Target: 3-hydroxyacyl-[acyl-carrier-protein] dehydratase from Saccharothrix.

Target sequence: MIDADGIRAVLPHRPPMLLVDRVDECVDGERIRAVRQVVATEPWFAASGVPVADAYPQALMLESWAQTAGVLVTKESPNPDVLSGTVMLFGSASGVEFHGQVTAGQVMEHHVTIGRVIGDSVVAGGKTVVDGETVMTVDQIIMMFQPASVLRPQAVGKEESHA

Starting minibinder sequence: MSSKIKLKKVEVKLEKDEDGKLVVRLIEYLEEDGKPIKKERIFAVEKPEDFYLLHPAFNRMKFR

Predicted starting complex, target first:
């Protein structure tokens, strides 16, 4: 069991982008099971004035699952401030399929299993379950250690191209 | 649930709207039963760093 304080000690994400509430099971180097409750006040439901379908965005379902994978992979050597050293980032995913939707009030249950560790890369896969039904599957995700410098803010400051 | 929806690409863009306010544009490229679907969501952010880790991960990620 890892609570919210323990997750913040491992992951750099913070609200509103911290998408794991607690870890219910973690077997180091093997697998993790964690939960995230979807709440109606999240920015993607209430912001911008454009109605979004009741369903949680698929990309954020994957992100929440991926943060769960990040806990499993980084808990032994955490770098939550991401200012220097190395961070774990996602490079590619295959077989990301959605088999159901998740709405506000429901709880996502993420299952991540490590398949291989190859140099600086970790290969994992798994699923997300809601109310006993699988709503997302991931055949494979590849996670790579990279320099923390890839997270610097100036990478996002290109404003003029969208006018 | 009779159809498969596959994730093919995600784009996350940090932009300014017409009033100069900071927004995130989330673009999901999905495939439902072989047919492409594009979903776009725009939401306001208070600080760019709130979405900073999402931006590099999805914009660099390759989906197969």
């Amino acid at each position: 069991m890892i609570d919210a304080d323990g997750i913040r000690a491992v992951l750099p994400h913070r609200p509103p982008m911290l998408l794991v509430d607690r870890v219910d099971e973690c077997v180091d180097g093997e697998r993790i099971r964690a939960v995230r409750q979807v709440v109606a006040t999240e920015p993607w439901f209430a912001a911008s004035g454009v109605p979004v379908a009741d369903a949680y965005p698929q990309a954020l379902m994957l992100e929440s699952w991926a943060q769960t994978a990040g806990v499993l992979v980084t808990k032994e050597s955490p770098n939550p401030d991401v200012l220097s050293g190395t961070v774990m980032l996602f490079g590619s995913a295959s077989g990301v399929e959605f088999h159901g939707q998740v709405t506000a009030g429901q709880v996502m249950e993420h299952h991540v299993t490590i398949g291989r560790v190859i140099g600086d890369s970790v290969v994992a896969g798994g699923k997300t379950v809601v109310d006993g039904e699988t709503v997302m599957t991931v055949d494979q995700i590849i996670m790579m250690f990279q320099p923390a410098s890839v997270l610097r803010p100036q990478a996002v400051g290109k404003e003029e191209s969208h006018a | 649930m009779s159809s498969k929806i596959k994730l093919k690409k995600v784009e996350v863009k940090l932009e300014k709207d017409e009033d100069g306010k900071l927004v995130v544009r989330l673009i999901e490229y999905l495939e439902e039963d072989g047919k492409p679907i594009k979903k776009e969501r725009i939401f306001a952010v208070e600080k760019p760093e709130d979405f900073y880790l999402l931006h590099p991960a999805f914009n660099r990620m390759k989906f197969r």

All structures here are computed, so every effect on binding is a prediction rather than a measurement.

## Mutant 1

What's the effect of Asp50Asn/Ala57Ser on binding to the target?

Prediction: Positive. In the binder's helix, Asp50 rests against target Pro16, whereas Asn50 hydrogen-bonds to the backbone of target Pro15. Ala57 only grazes target Phe90, while Ser57 sits against it and bonds to its backbone. Small, neutral polar side chains seem to suit these backbone groups, though either edit could supply the gain. This mutant becomes the working design.

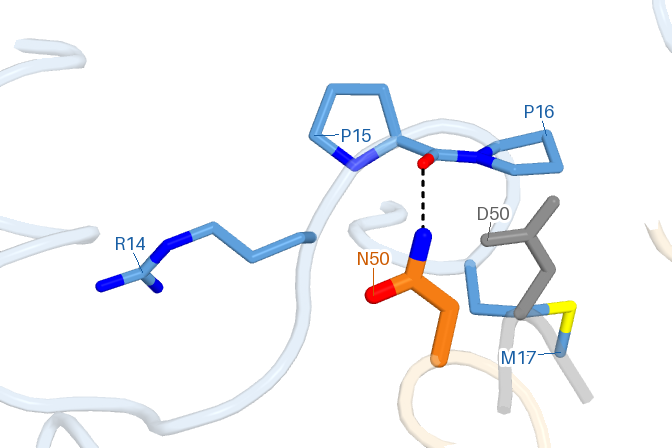
Asp50Asn near target Pro15 and Pro16, with the old side chain gray, the new one orange and target residues blue. Dashes in these pictures mark polar contacts in a single prediction; only those that persist from model to model count as bonds in the text.

## Mutant 2

Does Glu28Lys/Met61Ala/Lys62Met make the binder–target association less stable?

Prediction: Yes, far less stable. No reliable bound arrangement emerges. In the working design, strand residue Glu28 hydrogen-bonds to the backbone of target Gln58 and Ala59, loop residue Met61 covers target Phe90, Ser92, Ala93 and Ile141, and Lys62 pairs its backbone with target Gly91 and Ala93. Reversing a charge and shortening a greasy side chain could both hurt, but the causes cannot be separated. The edits are dropped.

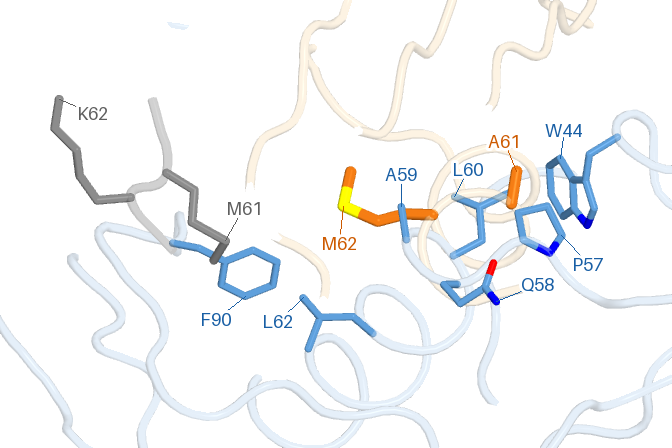
Met61Ala/Lys62Met laid onto the earlier design's pose, with target Ala59, Leu62 and Phe90.

## Mutant 3

Could Leu7Lys/Leu53Val give the binder a tighter hold on the target?

Prediction: No, a much looser hold. The model cannot place this binder with confidence. Leu7, on the first strand, normally lies against target Val96 and Phe98, and helical Leu53 nestles among target Pro12, His13, Val82, Val87 and Leu151. Lysine would bring charge to one largely nonpolar patch, and valine might underfill the other. Both leucines stay.

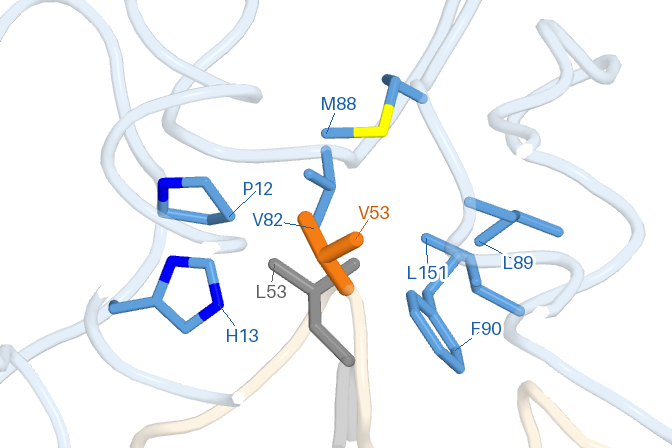
Leu53Val with target Pro12, His13, Val82 and Leu151.

## Mutant 4

What is the expected affinity change for Arg41Tyr/Leu53Ile/Pro56Asn?

Prediction: An increase. On the binder's third strand, Tyr41 gives up arginine's hydrogen bond to the backbone of target Ala55, but keeps target Pro57 and adds Ala47. Ile53 retains all of leucine's partners. Asn56 touches target Leu89 as well as Leu151, which proline already reached. Broader surface contact may help, as may removing a proline from the helix. All three edits join the working design, with no way to divide the credit.

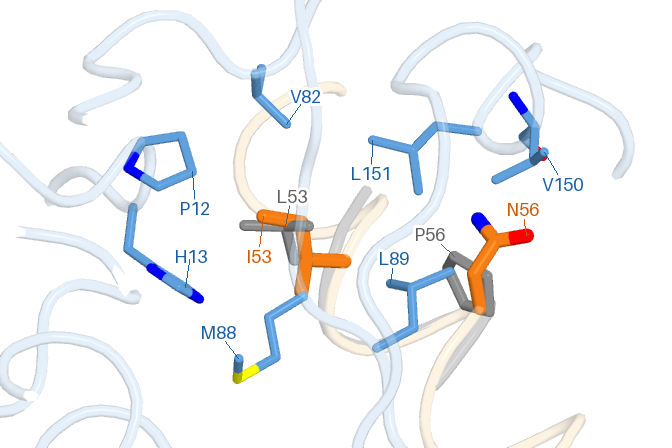
Leu53Ile/Pro56Asn with target Pro12, His13, Val82, Leu89 and Leu151.

## Mutant 5

How does Asn50Glu/Met61Ile affect binding?

Prediction: The effect is neutral. Glu50 moves its hydrogen bond from the backbone of target Pro15 to that of Arg14. Ile61 still covers target Phe90, Ser92 and Ala93, though it misses Ile141. One backbone bond and one hydrophobic side chain apparently stand in for another. The working design is unchanged.

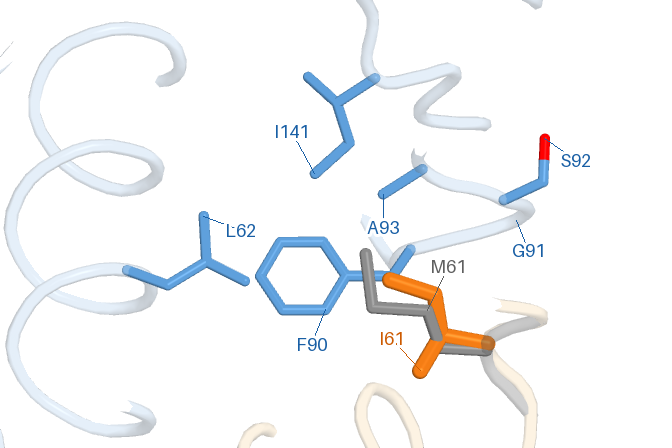
Met61Ile beside target Phe90, Ser92, Ala93 and Ile141.

## Mutant 6

Does Leu7Phe make the association less stable?

Prediction: Yes, it becomes less stable. The ring keeps target Val96 and Phe98 and also reaches Gln58, Ala59 and Leu62. However, the backbone hydrogen bond to target Val96 disappears, and binder Leu30 and Lys39 both lose target Gln58. The extra bulk probably displaces its neighbors, so Leu7 stays.

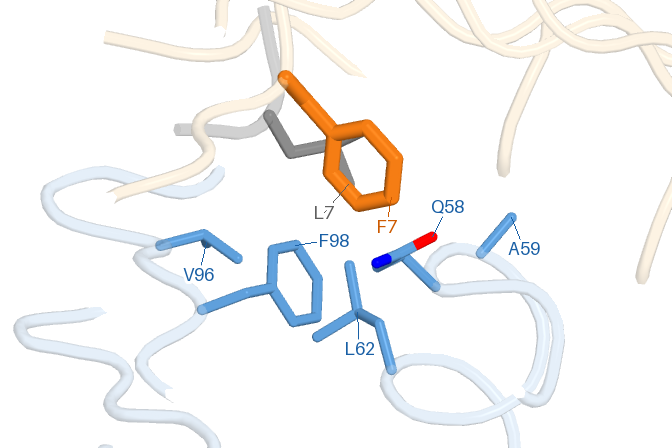
Leu7Phe among target Gln58, Ala59, Leu62, Val96 and Phe98.

## Mutant 7

Could Leu54Glu tighten the binder's hold?

Prediction: No, the hold loosens. Leu54 projects from the helix toward target Met17, Leu60 and Glu63. Glutamate gains a hydrogen bond to target His13, but loses Leu60 and brings a negative charge close to Glu63. Repulsion and lost hydrophobic contact likely outweigh the new bond. The edit is not kept.

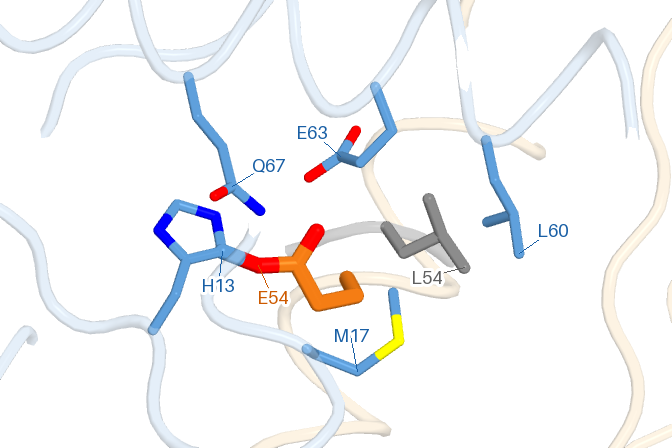
Leu54Glu with target His13, Met17, Leu60 and Glu63.

## Mutant 8

What affinity change is expected for Leu26Phe/Glu49Gln/Arg60Lys?

Prediction: A decrease. On the second strand, Phe26 adds target Ala59 to leucine's contact with Leu60, while binder Glu28 stops resting against Ala59. In the helix, Gln49 touches target Val82 just as glutamate does, and Lys60, like arginine, only skims the target. The ring may crowd Glu28, but the contacts give no clear cause. None of the edits carries forward.

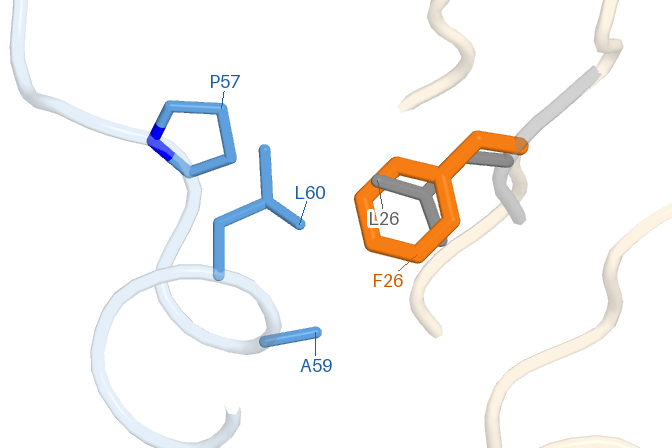
Leu26Phe next to target Pro57, Ala59 and Leu60.

## Mutant 9

What does Phe58Ser do to binding?

Prediction: Negative. Helical Phe58 bridges target Ala59, Leu62 and Phe90, whereas serine makes no lasting contact. Binder Asn56 and Ser57 also stop resting against target Leu89 and Phe90, respectively. The ring seems to fill a hydrophobic hollow and steady this end of the helix. Phe58 remains.

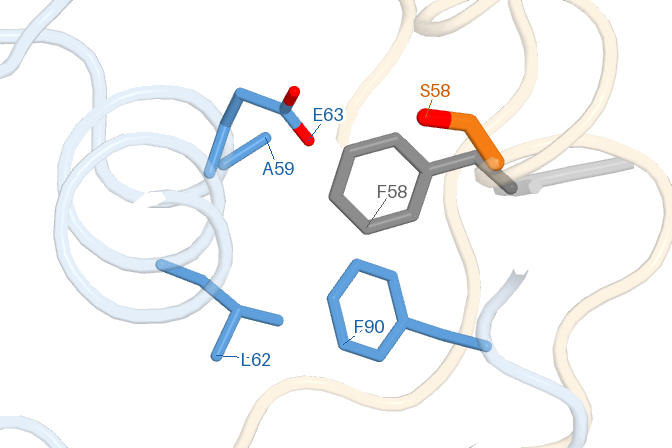
Phe58Ser facing target Ala59, Leu62, Glu63 and Phe90.

## Mutant 10

Does Leu7Gln/Phe63Leu destabilize the complex?

Prediction: Yes, the complex is less stable. Gln7 preserves leucine's contacts and backbone bond, but sets a polar amide against target Val96 and Phe98. In the binder's terminal loop, Phe63 touches target Leu62, Ala93 and Val96, while leucine reaches only Val96. Either the polarity or the reduced coverage could be responsible. The working design stands.

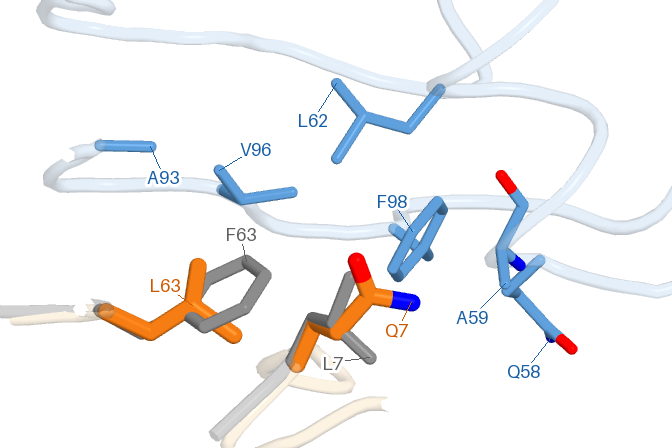
Leu7Gln/Phe63Leu around target Leu62, Ala93, Val96 and Phe98.

## Mutant 11

Could Glu40Arg/Phe58Ile/Arg64Ile give a tighter hold?

Prediction: No, a far looser one. Position 40, on the third strand, hardly engages the target with either side chain. Terminal Ile64 keeps arginine's backbone bonds to target Ala93 and Gly95. Ile58, however, abandons target Ala59, Leu62 and Phe90 and touches only Glu63. Given the serine result, this is the likeliest cause, though the other edits may deepen the loss. All are discarded.

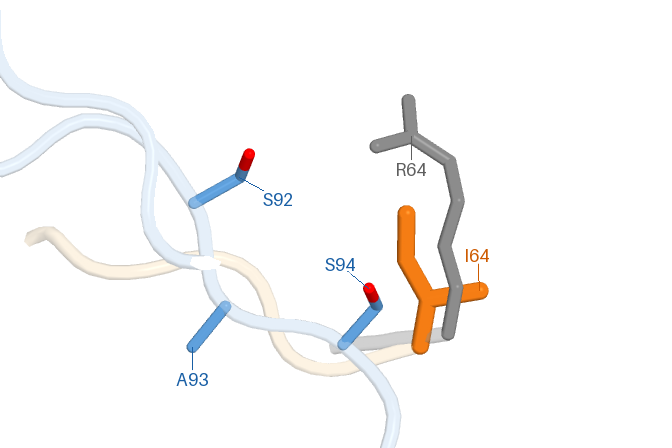
Arg64Ile alongside target Ser92, Ala93 and Ser94.

## Mutant 12

What is the expected affinity change for Ile5Leu/Leu7Val?

Prediction: None to speak of. On the first strand, Leu5 keeps isoleucine's backbone bond and contact with target Phe98, and adds Gln58. Val7 still touches target Val96 and Phe98, but loses the backbone bond to Val96. This strand appears to tolerate modest aliphatic swaps, although a gain could be masking a loss. The working design keeps Ile5 and Leu7.

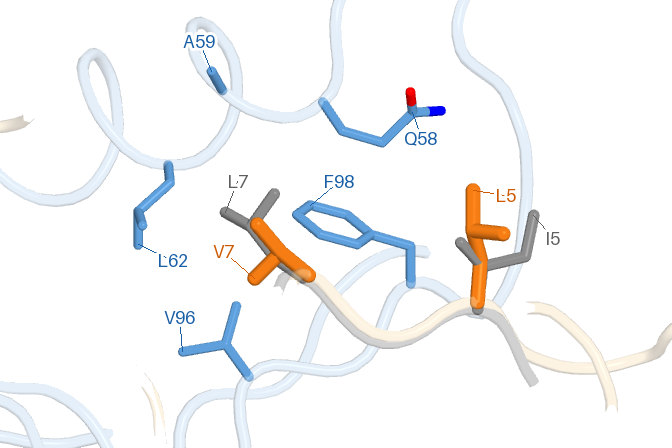
Ile5Leu/Leu7Val near target Gln58, Val96 and Phe98.

## Mutant 13

What's the effect of Lys4Arg/Leu30Gln on binding?

Prediction: Negative. Arg4, just before the first strand, keeps lysine's contact with target His99 and forms a salt bridge with Glu97. On the second strand, Gln30 hydrogen-bonds to target Gln58, which leucine simply leans against. Meanwhile, binder Leu7 loses target Val96 altogether, and binder Lys39 loses its bond to Gln58. The new polar links may come at the cost of shifting the strands. Neither edit is adopted.

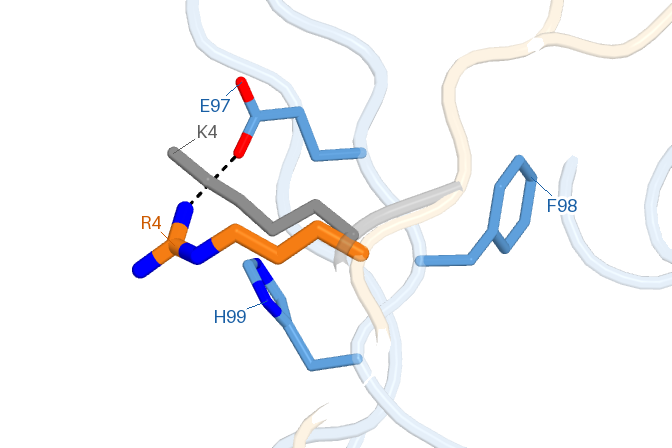
Lys4Arg beside target Glu97, Phe98 and His99.

## Mutant 14

Does Ile5Thr/Leu14Ser make the association less stable?

Prediction: Yes, stability falls. Thr5 retains the backbone bond to target Phe98 but offers its ring less nonpolar surface. Farther along the strand, Ser14 loses leucine's contact with target Val156. Binder Ile42 also loses its backbone bond to target Ser48. Removing hydrophobic surface at either position could explain the decline, and both edits are set aside.

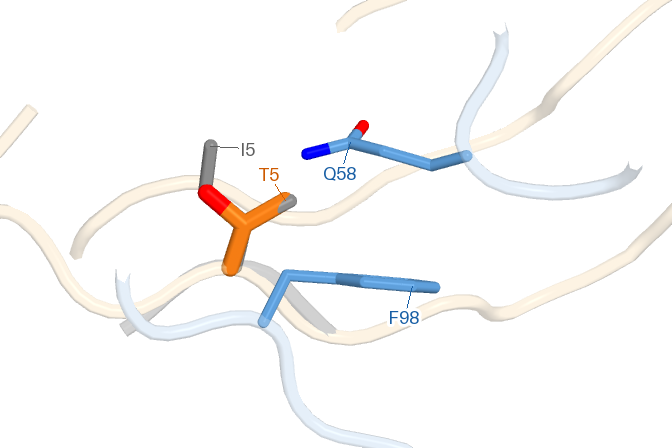
Ile5Thr with target Gln58 and Phe98.

## Mutant 15

Could Leu30Phe/Tyr52His/Phe58Trp strengthen the binder's hold?

Prediction: No, the hold is much looser. Phe30 keeps target Gln58 and adds Phe98. In the helix, however, His52 gives up tyrosine's contacts with target Leu83, Leu151 and Pro153. Trp58 keeps target Ala59 and Leu62 and hydrogen-bonds to Glu63, but loses Phe90. The helix probably fits less well, through either or both of its edits. The working design is retained.

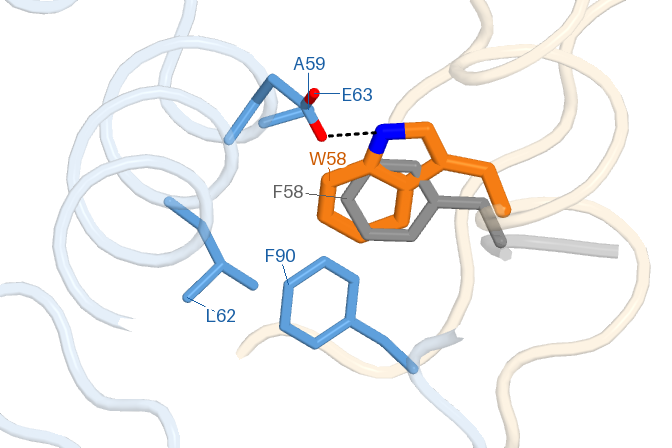
Phe58Trp among target Ala59, Leu62, Glu63 and Phe90.

## Mutant 16

What affinity change is expected for Phe63Met?

Prediction: An increase. Methionine keeps target Ala93 and Val96 but loses Leu62. Elsewhere, binder Leu26 gains target Ala59, binder Leu30 shifts from target Gln58 to Phe98, and binder Arg64 loses its backbone bond to target Gly95. These mixed changes do not clearly explain the gain. A flexible, unbranched chain may let the loop settle while still reaching target Ala93, which Leu63 misses. The edit enters the working design.

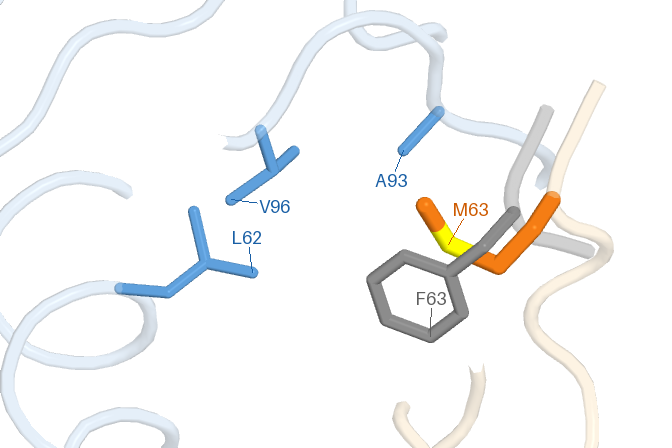
Phe63Met with target Leu62, Ala93 and Val96.

## What does this target want from a binder?

The best design is mutant 16, which carries Arg41Tyr/Asp50Asn/Leu53Ile/Pro56Asn/Ala57Ser/Phe63Met and is predicted to bind far better than the starting minibinder.

Final sequence: MSSKIKLKKVEVKLEKDEDGKLVVRLIEYLEEDGKPIKKEYIFAVEKPENFYILHNSFNRMKMR

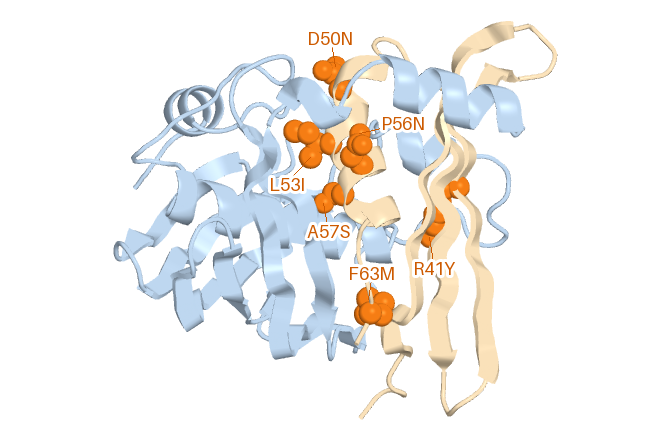
The final complex, with the target pale blue, the binder pale orange and side chains that differ from the start as orange spheres.

The predictions favor a helix anchored by hydrophobic side chains: Ile53 among target Pro12, His13, Val82, Val87 and Leu151, Leu54 against target Met17 and Leu60, and Phe58 across target Ala59, Leu62 and Phe90. Binder Tyr52 also appears worth keeping against target Leu83 and Leu151. Around these, polar Asn50 and Ser57 hydrogen-bond to the target's backbone.

On the binder's strands, the models favor medium-sized aliphatic residues at positions 5 and 7, beside target Val96 and Phe98, with Glu28 bonded to the backbone of target Gln58 and Ala59 and Tyr41 over target Ala47 and Pro57. The terminal loop pairs its backbone with target Gly91 and Ala93, and does best with a hydrophobic residue at 61 and methionine at 63. Of the retained edits, only that methionine is tested alone.

The predictions argue against a negative charge at binder position 54 near target Glu63, an aromatic ring at 7 and a small polar residue at 58. Less certainly, because other edits accompany them, they disfavor polar or charged residues at 7, and isoleucine or tryptophan at 58. An added hydrogen bond or salt bridge is not expected to pay off when it costs hydrophobic contact.